# Substitutions in a nanobody directed at a CREG-like beta-barrel protein

Target, a CREG-like beta-barrel domain-containing protein from a Candidatus Rokubacteria bacterium: MSPPPAAPQPSYAERARKLVQLAPAGMLSTVSRRHAGHPFGSVMPYALDEQGTPLFLISAMAVHTQNLEADPRASLLVTPPDWSDNPLAGERVTLMGRAARVADDRQSVARAAYLDRHPEASQWADFGDFGFWWLEVADIYYVGGFGSMGWVTPAEYATARP

Starting nanobody: QVQLVESGGGLVQAGDSLRLSCAASGLTFSNYIMGWFRQAPGREREFVASINWEGDKIYGTDSVKGRFAISRDNAKNTMYLQMNSLKPEDTAVYYCAARDIEGAVGLQIYWGQGTQVTVSS

Modelled complex:
């Protein structure tokens, strides 16, 4: 007689959502406009909607924003806030997708969500060159450390709870 | 220590022009995005215009479009706001601001003390 099944381990989707909720910022990769085809990296604070969709507040003058205007493809790499001396031992997640501006009639909702997570951004959010952008997630790769890794669909990611 | 000092405000009549200046010190001016904000009595501070480090990209609020022009002179560490066709609703304290081009959480915006602009009808 087998023992009763153990409680299920969190799915990669659940682990990804938890990590994205925990970390205040990630590393955004964009396609360089200046050096065509090259990836360009930025430190990127983000907020989230209820489905774990990243929300950015970025200046139209910034290099990453100019890149996104030319080519909306992006990825966001998220690591734990206090990753260790051995960074490959910790979990991480890559969210891949296309960035899009938040619609004009959704600006105050986006502003509220972003400032709830990053209240200090009230200092610069009102510069007229800043705008809110979503990363519309197309695919997710989760790594939990040492052999624990896999792809997560956007549907699995969006429906998972952190 | 970063300092931003505005000048050029004053009392003028509707239809007049003024040129505001913002002198910056304690920073490498050419590395900063510069901007103007204004605050009328009893109202929240509002964005007026901003200009990138090289001066080739400019953003301005709709209510001043075509009337105000922002510029900068990196050799003099100074930003300007040329205000033409002034209206009584332009009456406010005007603030200079400076911020870094690229940001992480917790970036600091430096503010000036403000200069009063009063437009009588």
């Amino acid at each position: 007689m087998s023992p009763p099944p153990a409680a299920p381990q969190p799915s990669y989707a659940e682990r990804a959502r938890k990590l994205v909720q925990l970390a205040p910022a990630g590393m955004l990769s964009t396609v360089s406009r200046r050096h065509a085809g090259h990836p360009f990296g930025s430190v990127m604070p983000y907020a989230l909607d209820e489905q774990g969709t990243p929300l950015f507040l970025i200046s139209a003058m910034a290099v990453h924003t100019q890149n996104l205007e030319a080519d909306p493809r992006a990825s966001l790499l998220v690591t734990p806030p206090d990753w260790s001396d051995n960074p490959l031992a910790g979990e991480r997640v890559t969210l891949m997708g296309r960035a899009a501006r938040v619609a004009d009639d959704r600006q105050s909702v986006a502003r509220a969500a972003y400032l709830d997570r990053h209240p200090e951004a009230s200092q610069w959010a009102d510069f007229g060159d800043f705008g809110f952008w979503w990363l519309e997630v197309a695919d997710i790769y989760y790594v939990g450390g040492f052999g624990s890794m896999g792809w997560v669909t956007p549907a699995e990611y969006a429906t998972a709870r952190p | 220590q970063v300092q931003l000092v505005e000048s050029g405000g004053g009392l003028v009549q509707a239809g007049d022009s003024l040129r505001l200046s913002c002198a910056a010190s304690g920073l490498t001016f050419s590395n900063y995005i510069m901007g103007w904000f204004r605050q009328a009595p009893g109202r929240e501070r509002e964005f007026v215009a901003s200009i990138n480090w090289e001066g080739d990209k400019i953003y301005g609020t709709d209510s001043v479009k075509g009337r105000f022009a922002i510029s900068r002179d990196n050799a003099k560490n100074t930003m300007y706001l040329q205000m033409n066709s002034l209206k009584p609703e332009d009456t406010a304290v005007y603030y200079c601001a400076a911020r870094d081009i690229e940001g992480a959480v917790g970036l600091q915006i430096y503010w000036g003390q403000g200069t009063q602009v009063t437009v009588s009808s």

The binder's CDRs and neighbouring framework met the target around two loop segments, A60–A62 and F127–D129, along with strand residues S59 and F130 and helical Q123 and W124. Numbering is sequential along each chain, with no antibody scheme applied. All structures and effects here came from a prediction model, and real binding may differ. Each step was compared with the parent sequence, the best design up to that point.

## Step 1: I51L, G106R and I109S

In CDR3, I109 lay against target Q123, W124 and F127, while G106 grazed target W124. I51 in CDR2 only brushed target M61. Following these substitutions, the complex showed impaired predicted binding, and the parent stayed. The variant could not be placed reliably. Serine probably covered the aromatic patch poorly, though any of the changes could have been responsible.

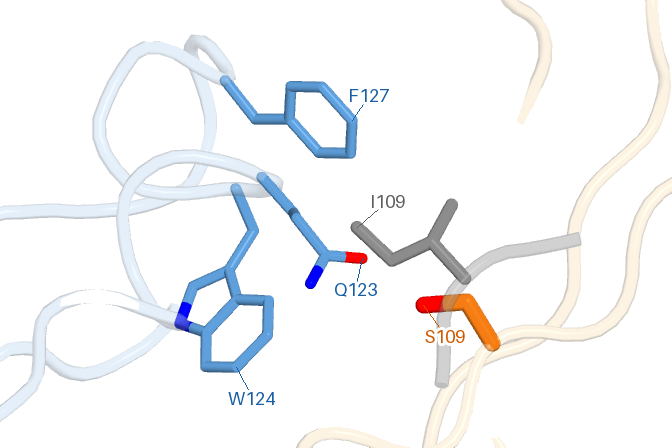
I109S beside target Q123, W124 and F127, with the old side chain gray, the new one orange and target residues blue. Each close-up shows one of several predicted models, with close polar atoms joined by dashes; the text counts only contacts that most of the models share.

## Step 2: A104P

A104 in CDR3 made glancing contact with target V43 and P45. Carrying A104P, the binder was predicted to bind much like the parent, which was retained. Proline had no lasting contact, although binder Y59 picked up target G128. This peripheral position apparently tolerated a stiffer backbone.

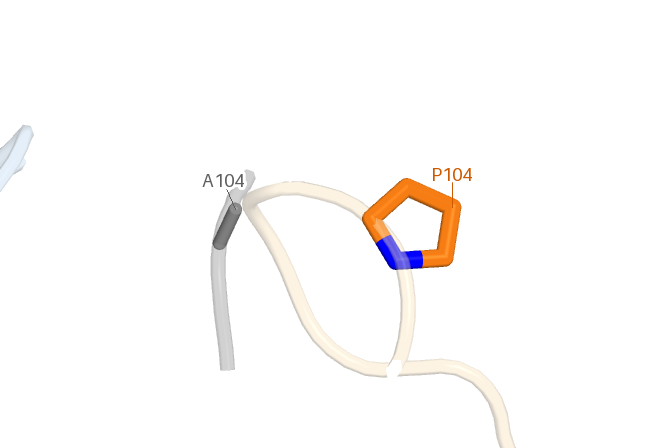
A104P, with the old binder laid onto the new pose and no target residue near enough to draw.

## Step 3: R99Y

R99 in CDR3 formed a salt bridge with target D129, hydrogen-bonded to target S59 and rested on target F127 and F130. Put simply, R99Y made the modelled binder stick far more tightly, and this became the parent.

Y99 packed against target F127, D129 and F130 and hydrogen-bonded to D129. The pose shifted: binder I101 reached target A62 and framework W111 reached target F127, while binder Y59 left target M61. Tyrosine likely suited the site by offering the phenylalanines a ring while still giving the aspartate a polar partner.

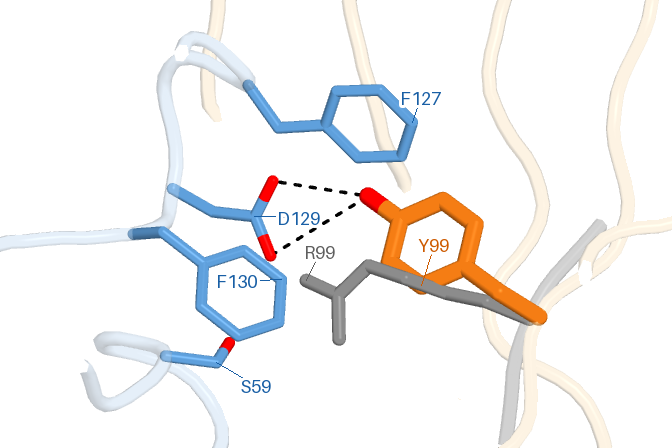
R99Y among target S59, F127, D129 and F130.

## Step 4: Y99F and G103L

Y99 engaged target F127, D129 and F130, whereas G103, also in CDR3, had no regular partner. As a result of Y99F and G103L, much predicted affinity was lost, and both were dropped. F99 kept the aromatic contacts but lost D129, and L103 found no stable contact. The missing hydroxyl was the likeliest cause, although replacing a flexible glycine may also have strained the loop.

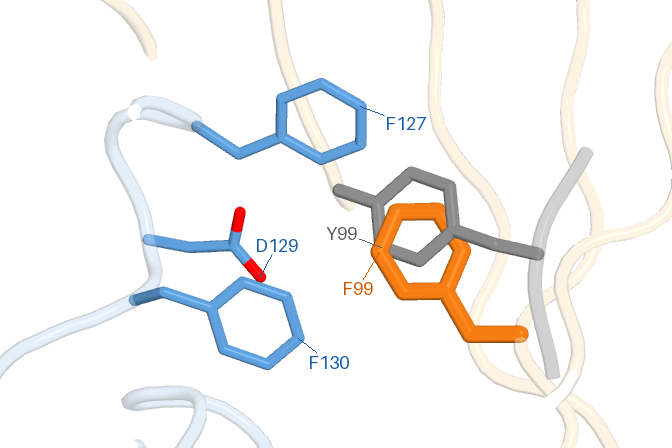
Y99F with target F127, D129 and F130.

## Step 5: D56R and L107I

D56 in CDR2 made no consistent contact, and L107 in CDR3 leaned on target W124. Following D56R and L107I, the complex showed improved predicted binding, and both entered the parent.

R56 lay along target M61 and formed a salt bridge with target E69, while I107 touched target F130 as well as W124. Binder I58 gained target M61 and D129 as binder Y59 lost D129. A positive charge near the glutamate and a better aromatic fit were both plausible contributors.

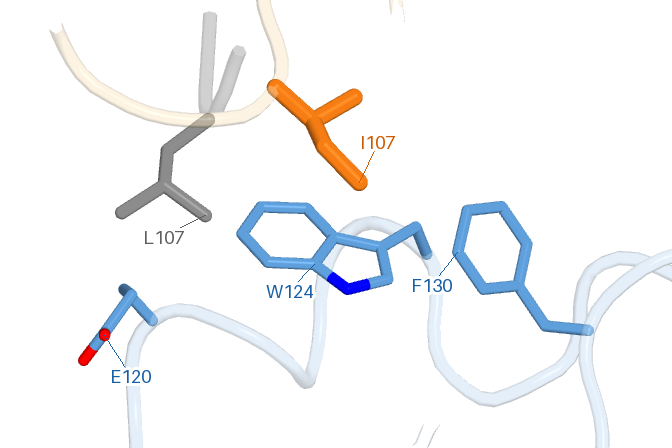
L107I near target E120, W124 and F130.

## Step 6: I51F

I51 sat at the start of CDR2, scarcely reaching target M61. Carrying I51F, the binder was predicted to bind far worse than the parent, which was kept. No dependable pose emerged. So slight a contact did not explain this, but the position usually faces into a nanobody's core, where a bulky ring could disturb CDR2.

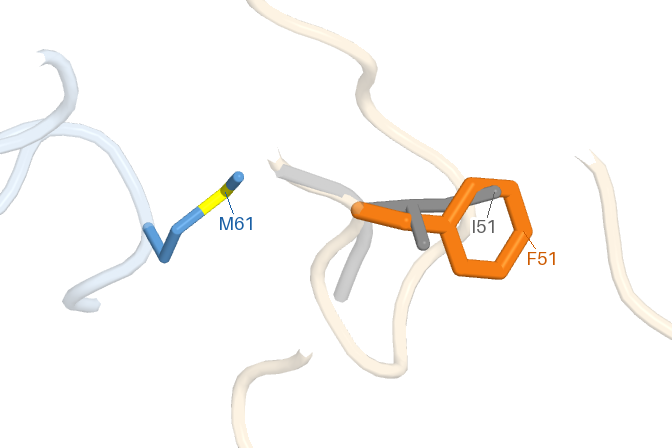
I51F near target M61, with the variant laid onto the earlier design's pose.

## Step 7: I33L and R56Y

I33 in CDR1 and R56 both touched target M61, and R56 also paired with target E69. Put simply, I33L with R56Y made the binder stick less tightly in the model, so neither was kept. Both new residues still met M61, but the salt bridge disappeared. This suggested that charge mattered at position 56, though leucine's different shape may have contributed.

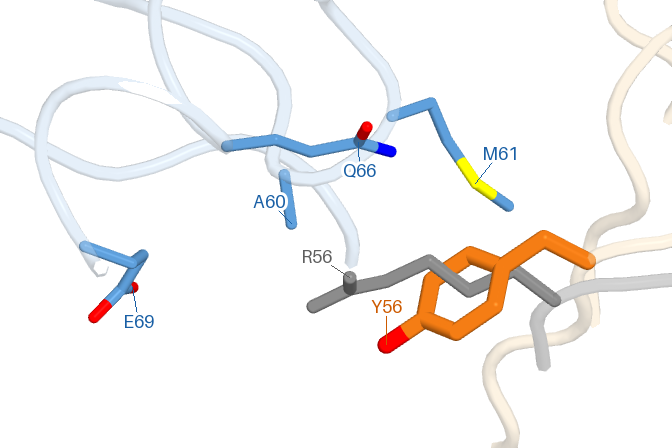
R56Y beside target A60, M61, Q66 and E69.

## Step 8: I33V and I58N

I33 contacted target M61, and I58 in CDR2 spanned target M61 and D129. As a result of I33V and I58N, predicted affinity was lost, and the parent stood. V33 still reached M61. N58 stayed against D129 and hydrogen-bonded to the backbone of target G128, but gave up M61. The new bond may not have repaid the lost nonpolar packing, although the valine's share was unresolved.

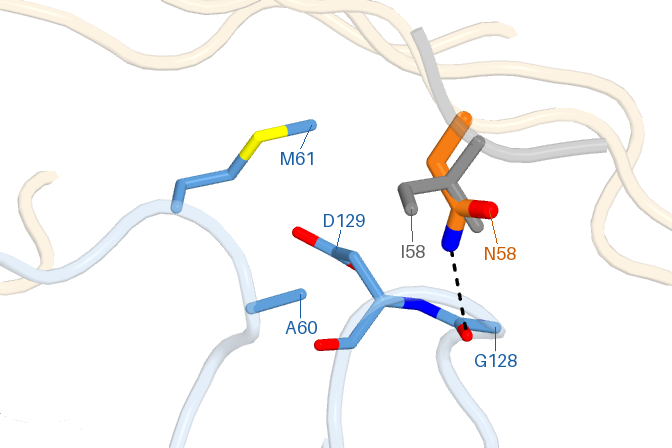
I58N with target A60, M61, G128 and D129.

## Step 9: Y99K and I107V

Y99 packed against target F127 and hydrogen-bonded to target D129, while I107 covered target W124 and F130. Following Y99K and I107V, the complex showed severely impaired predicted binding, and the pair was discarded. The binder's placement became uncertain. Lysine could in principle pair with D129, but it lacked a ring and valine was shorter, so both may have weakened the aromatic packing.

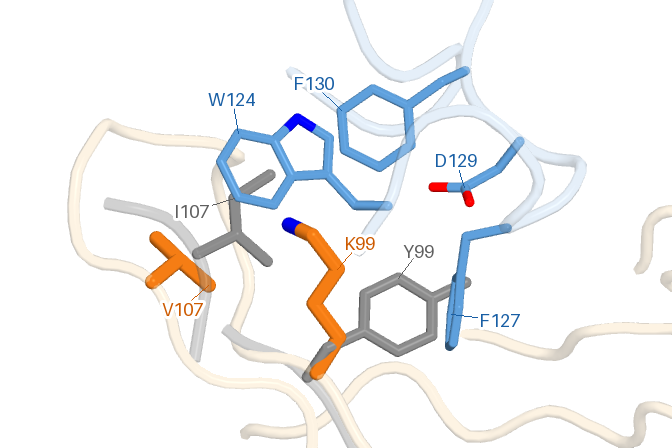
Y99K and I107V with target W124, F127, D129 and F130.

## Step 10: I107L and Q108P

I107 rested on target W124 and F130, and its CDR3 neighbour Q108 had no persistent contact. Carrying I107L and Q108P, the binder was expected to bind far worse than the parent, which remained in place. The model found no trustworthy pose. Earlier designs had docked with leucine at 107, so suspicion fell mainly on proline, which may have distorted the backbone between contact residues 107 and 109.

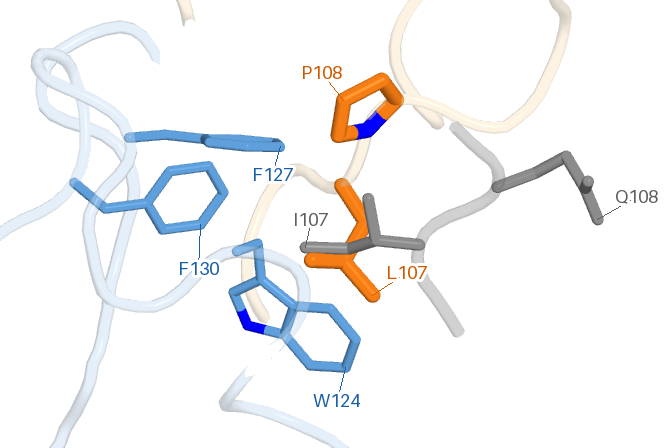
I107L and Q108P near target W124, F127 and F130.

## Step 11: I33V, A104P and V105L

I33 touched target M61, while A104 and V105 in CDR3 had no settled contacts. Put simply, these substitutions made the modelled binder stick more tightly, and all were carried forward.

V33 kept M61, and neither P104 nor L105 engaged the target steadily. Elsewhere, binder F47 packed against target D129 and binder S50 hydrogen-bonded to it. The substituted residues' own contacts did not explain the gain, which may have come from subtle reseating of the loops. Valine's presence here also made I58N the likelier liability in step 8.

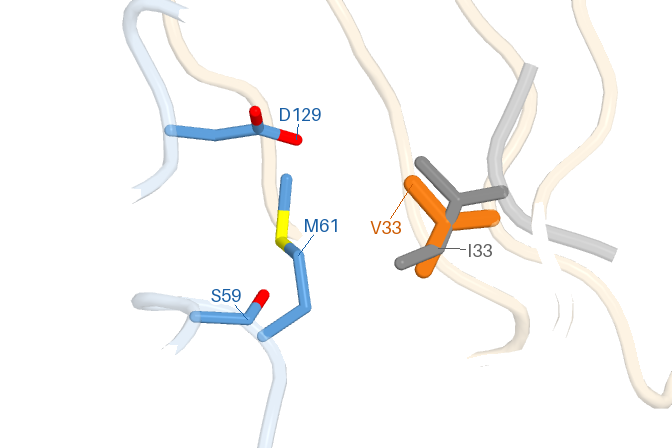
I33V near target S59, M61 and D129.

## Step 12: I101V and E102D

In CDR3, I101 lay against target S59, M61 and A62, and E102 skimmed A62. With I101V and E102D, predicted affinity was neither gained nor lost to any clear degree, so the parent was retained. V101 added target F130, D102 grazed target A62, V63 and H64, and binder R56 packed against target A60. Binder F47 and S50 both lost target D129, perhaps cancelling those gains.

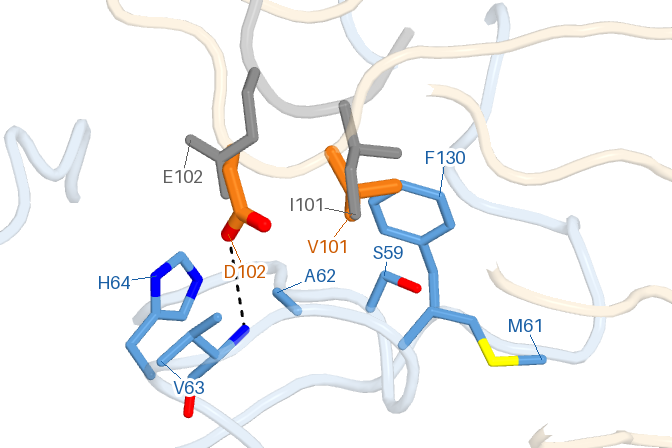
I101V and E102D with target S59, M61, A62, V63, H64 and F130.

## Step 13: S50K and E102V

S50 in CDR2 hydrogen-bonded to target D129, while E102 only just reached target A62. Following S50K and E102V, the complex showed greatly impaired predicted binding, and neither was adopted. The prediction gave no reliable arrangement. Despite its complementary charge, lysine may have been too long for serine's place beside D129, though an effect of valine could not be excluded.

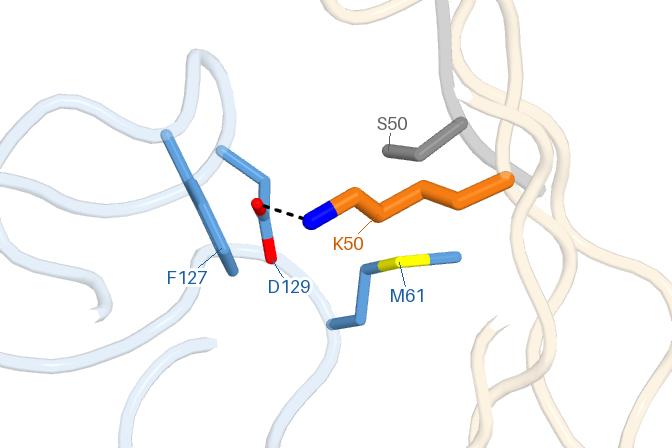
S50K with target M61, F127 and D129.

## Step 14: N52A, I58V and I101V

N52 in CDR2 touched target M61, I58 covered target A60, M61 and D129, and I101 met target S59, M61 and A62. Carrying these substitutions, the binder was predicted to bind about like the parent, which stayed.

A52 kept M61, V58 traded A60 for target G128, and V101 added target F130. Binder R56 packed against target A60, and binder E102 settled on target A62 and hydrogen-bonded to the backbone of target V63, while binder F47 lost target D129. Smaller nonpolar residues seemed sufficient to keep M61 covered.

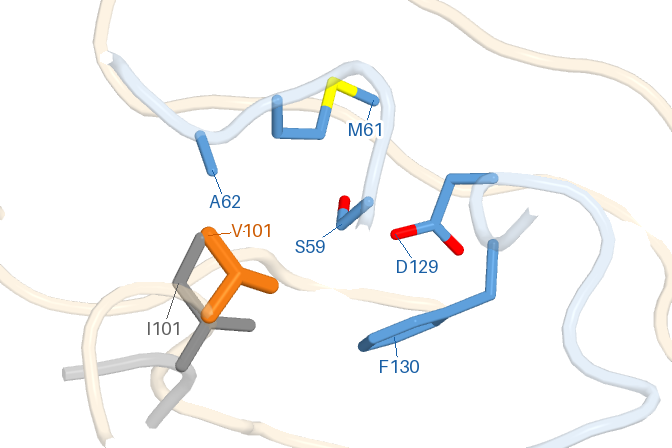
I101V with target S59, M61, A62, D129 and F130.

## Step 15: N52A and I101V

In the parent, N52 and I101 both contacted target M61, with I101 extending to target S59 and A62. Put simply, N52A with I101V left the modelled binder sticking about as before, and the parent was kept. A52 and V101 made the same contacts as in step 14, as did binder R56 and E102. Binder F47 again lost target D129, and binder I58 lost target A60. The similar outcomes implied that isoleucine and valine were nearly interchangeable at 58 in this background.

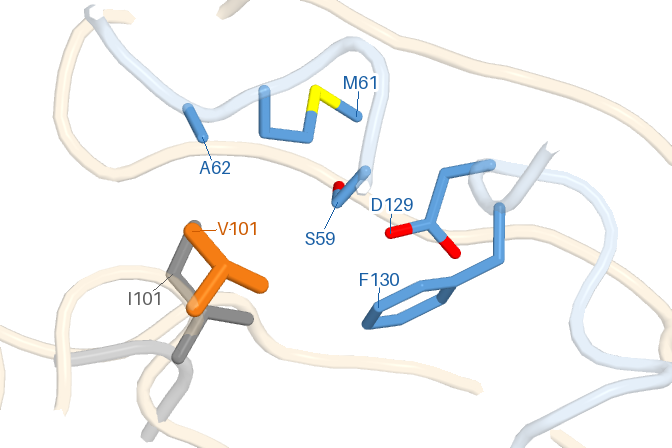
I101V beside target S59, M61, A62, D129 and F130.

## The resulting design

The best design came from step 11 and carried I33V, D56R, R99Y, A104P, V105L and L107I. Its interface was modelled with confidence, and it was predicted to bind far better than the start.

Final nanobody: QVQLVESGGGLVQAGDSLRLSCAASGLTFSNYVMGWFRQAPGREREFVASINWEGRKIYGTDSVKGRFAISRDNAKNTMYLQMNSLKPEDTAVYYCAAYDIEGPLGIQIYWGQGTQVTVSS

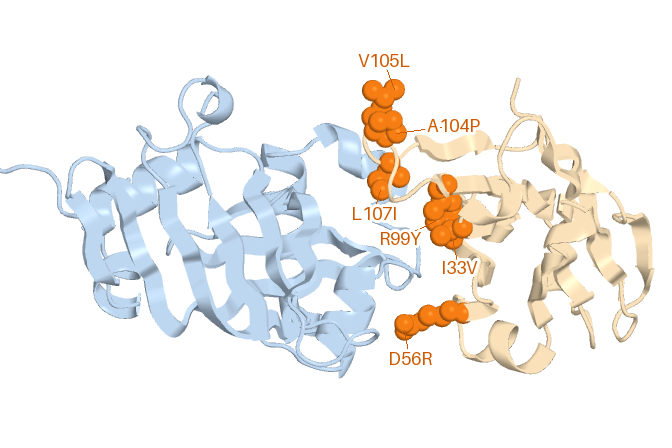
The final complex, with the target pale blue, the binder pale orange and side chains that differ from the start as orange spheres.

## What this target wants from a binder

The predictions favored tyrosine at binder position 99, with its ring against target F127 and F130 and its hydroxyl available to target D129. Binder I107 and I109, with framework F37 and W111, supplied further nonpolar cover for the target's W124, F127 and F130. Binder F47 and the small polar S50 flanked target D129.

Around target M61, the predictions favored compact, branched nonpolar residues at binder positions 33, 58 and 101, with asparagine or alanine tolerated at 52. Arginine at 56 added a salt bridge to target E69. P104 and L105 belonged to a favored combination without making steady contact.

The clearest things to avoid were phenylalanine at binder position 51 and a return to arginine at 99. Phenylalanine or lysine at 99, lysine at 50, tyrosine at 56, asparagine at 58, proline at 108 and serine at 109 also appeared in disfavored designs, though always alongside other substitutions.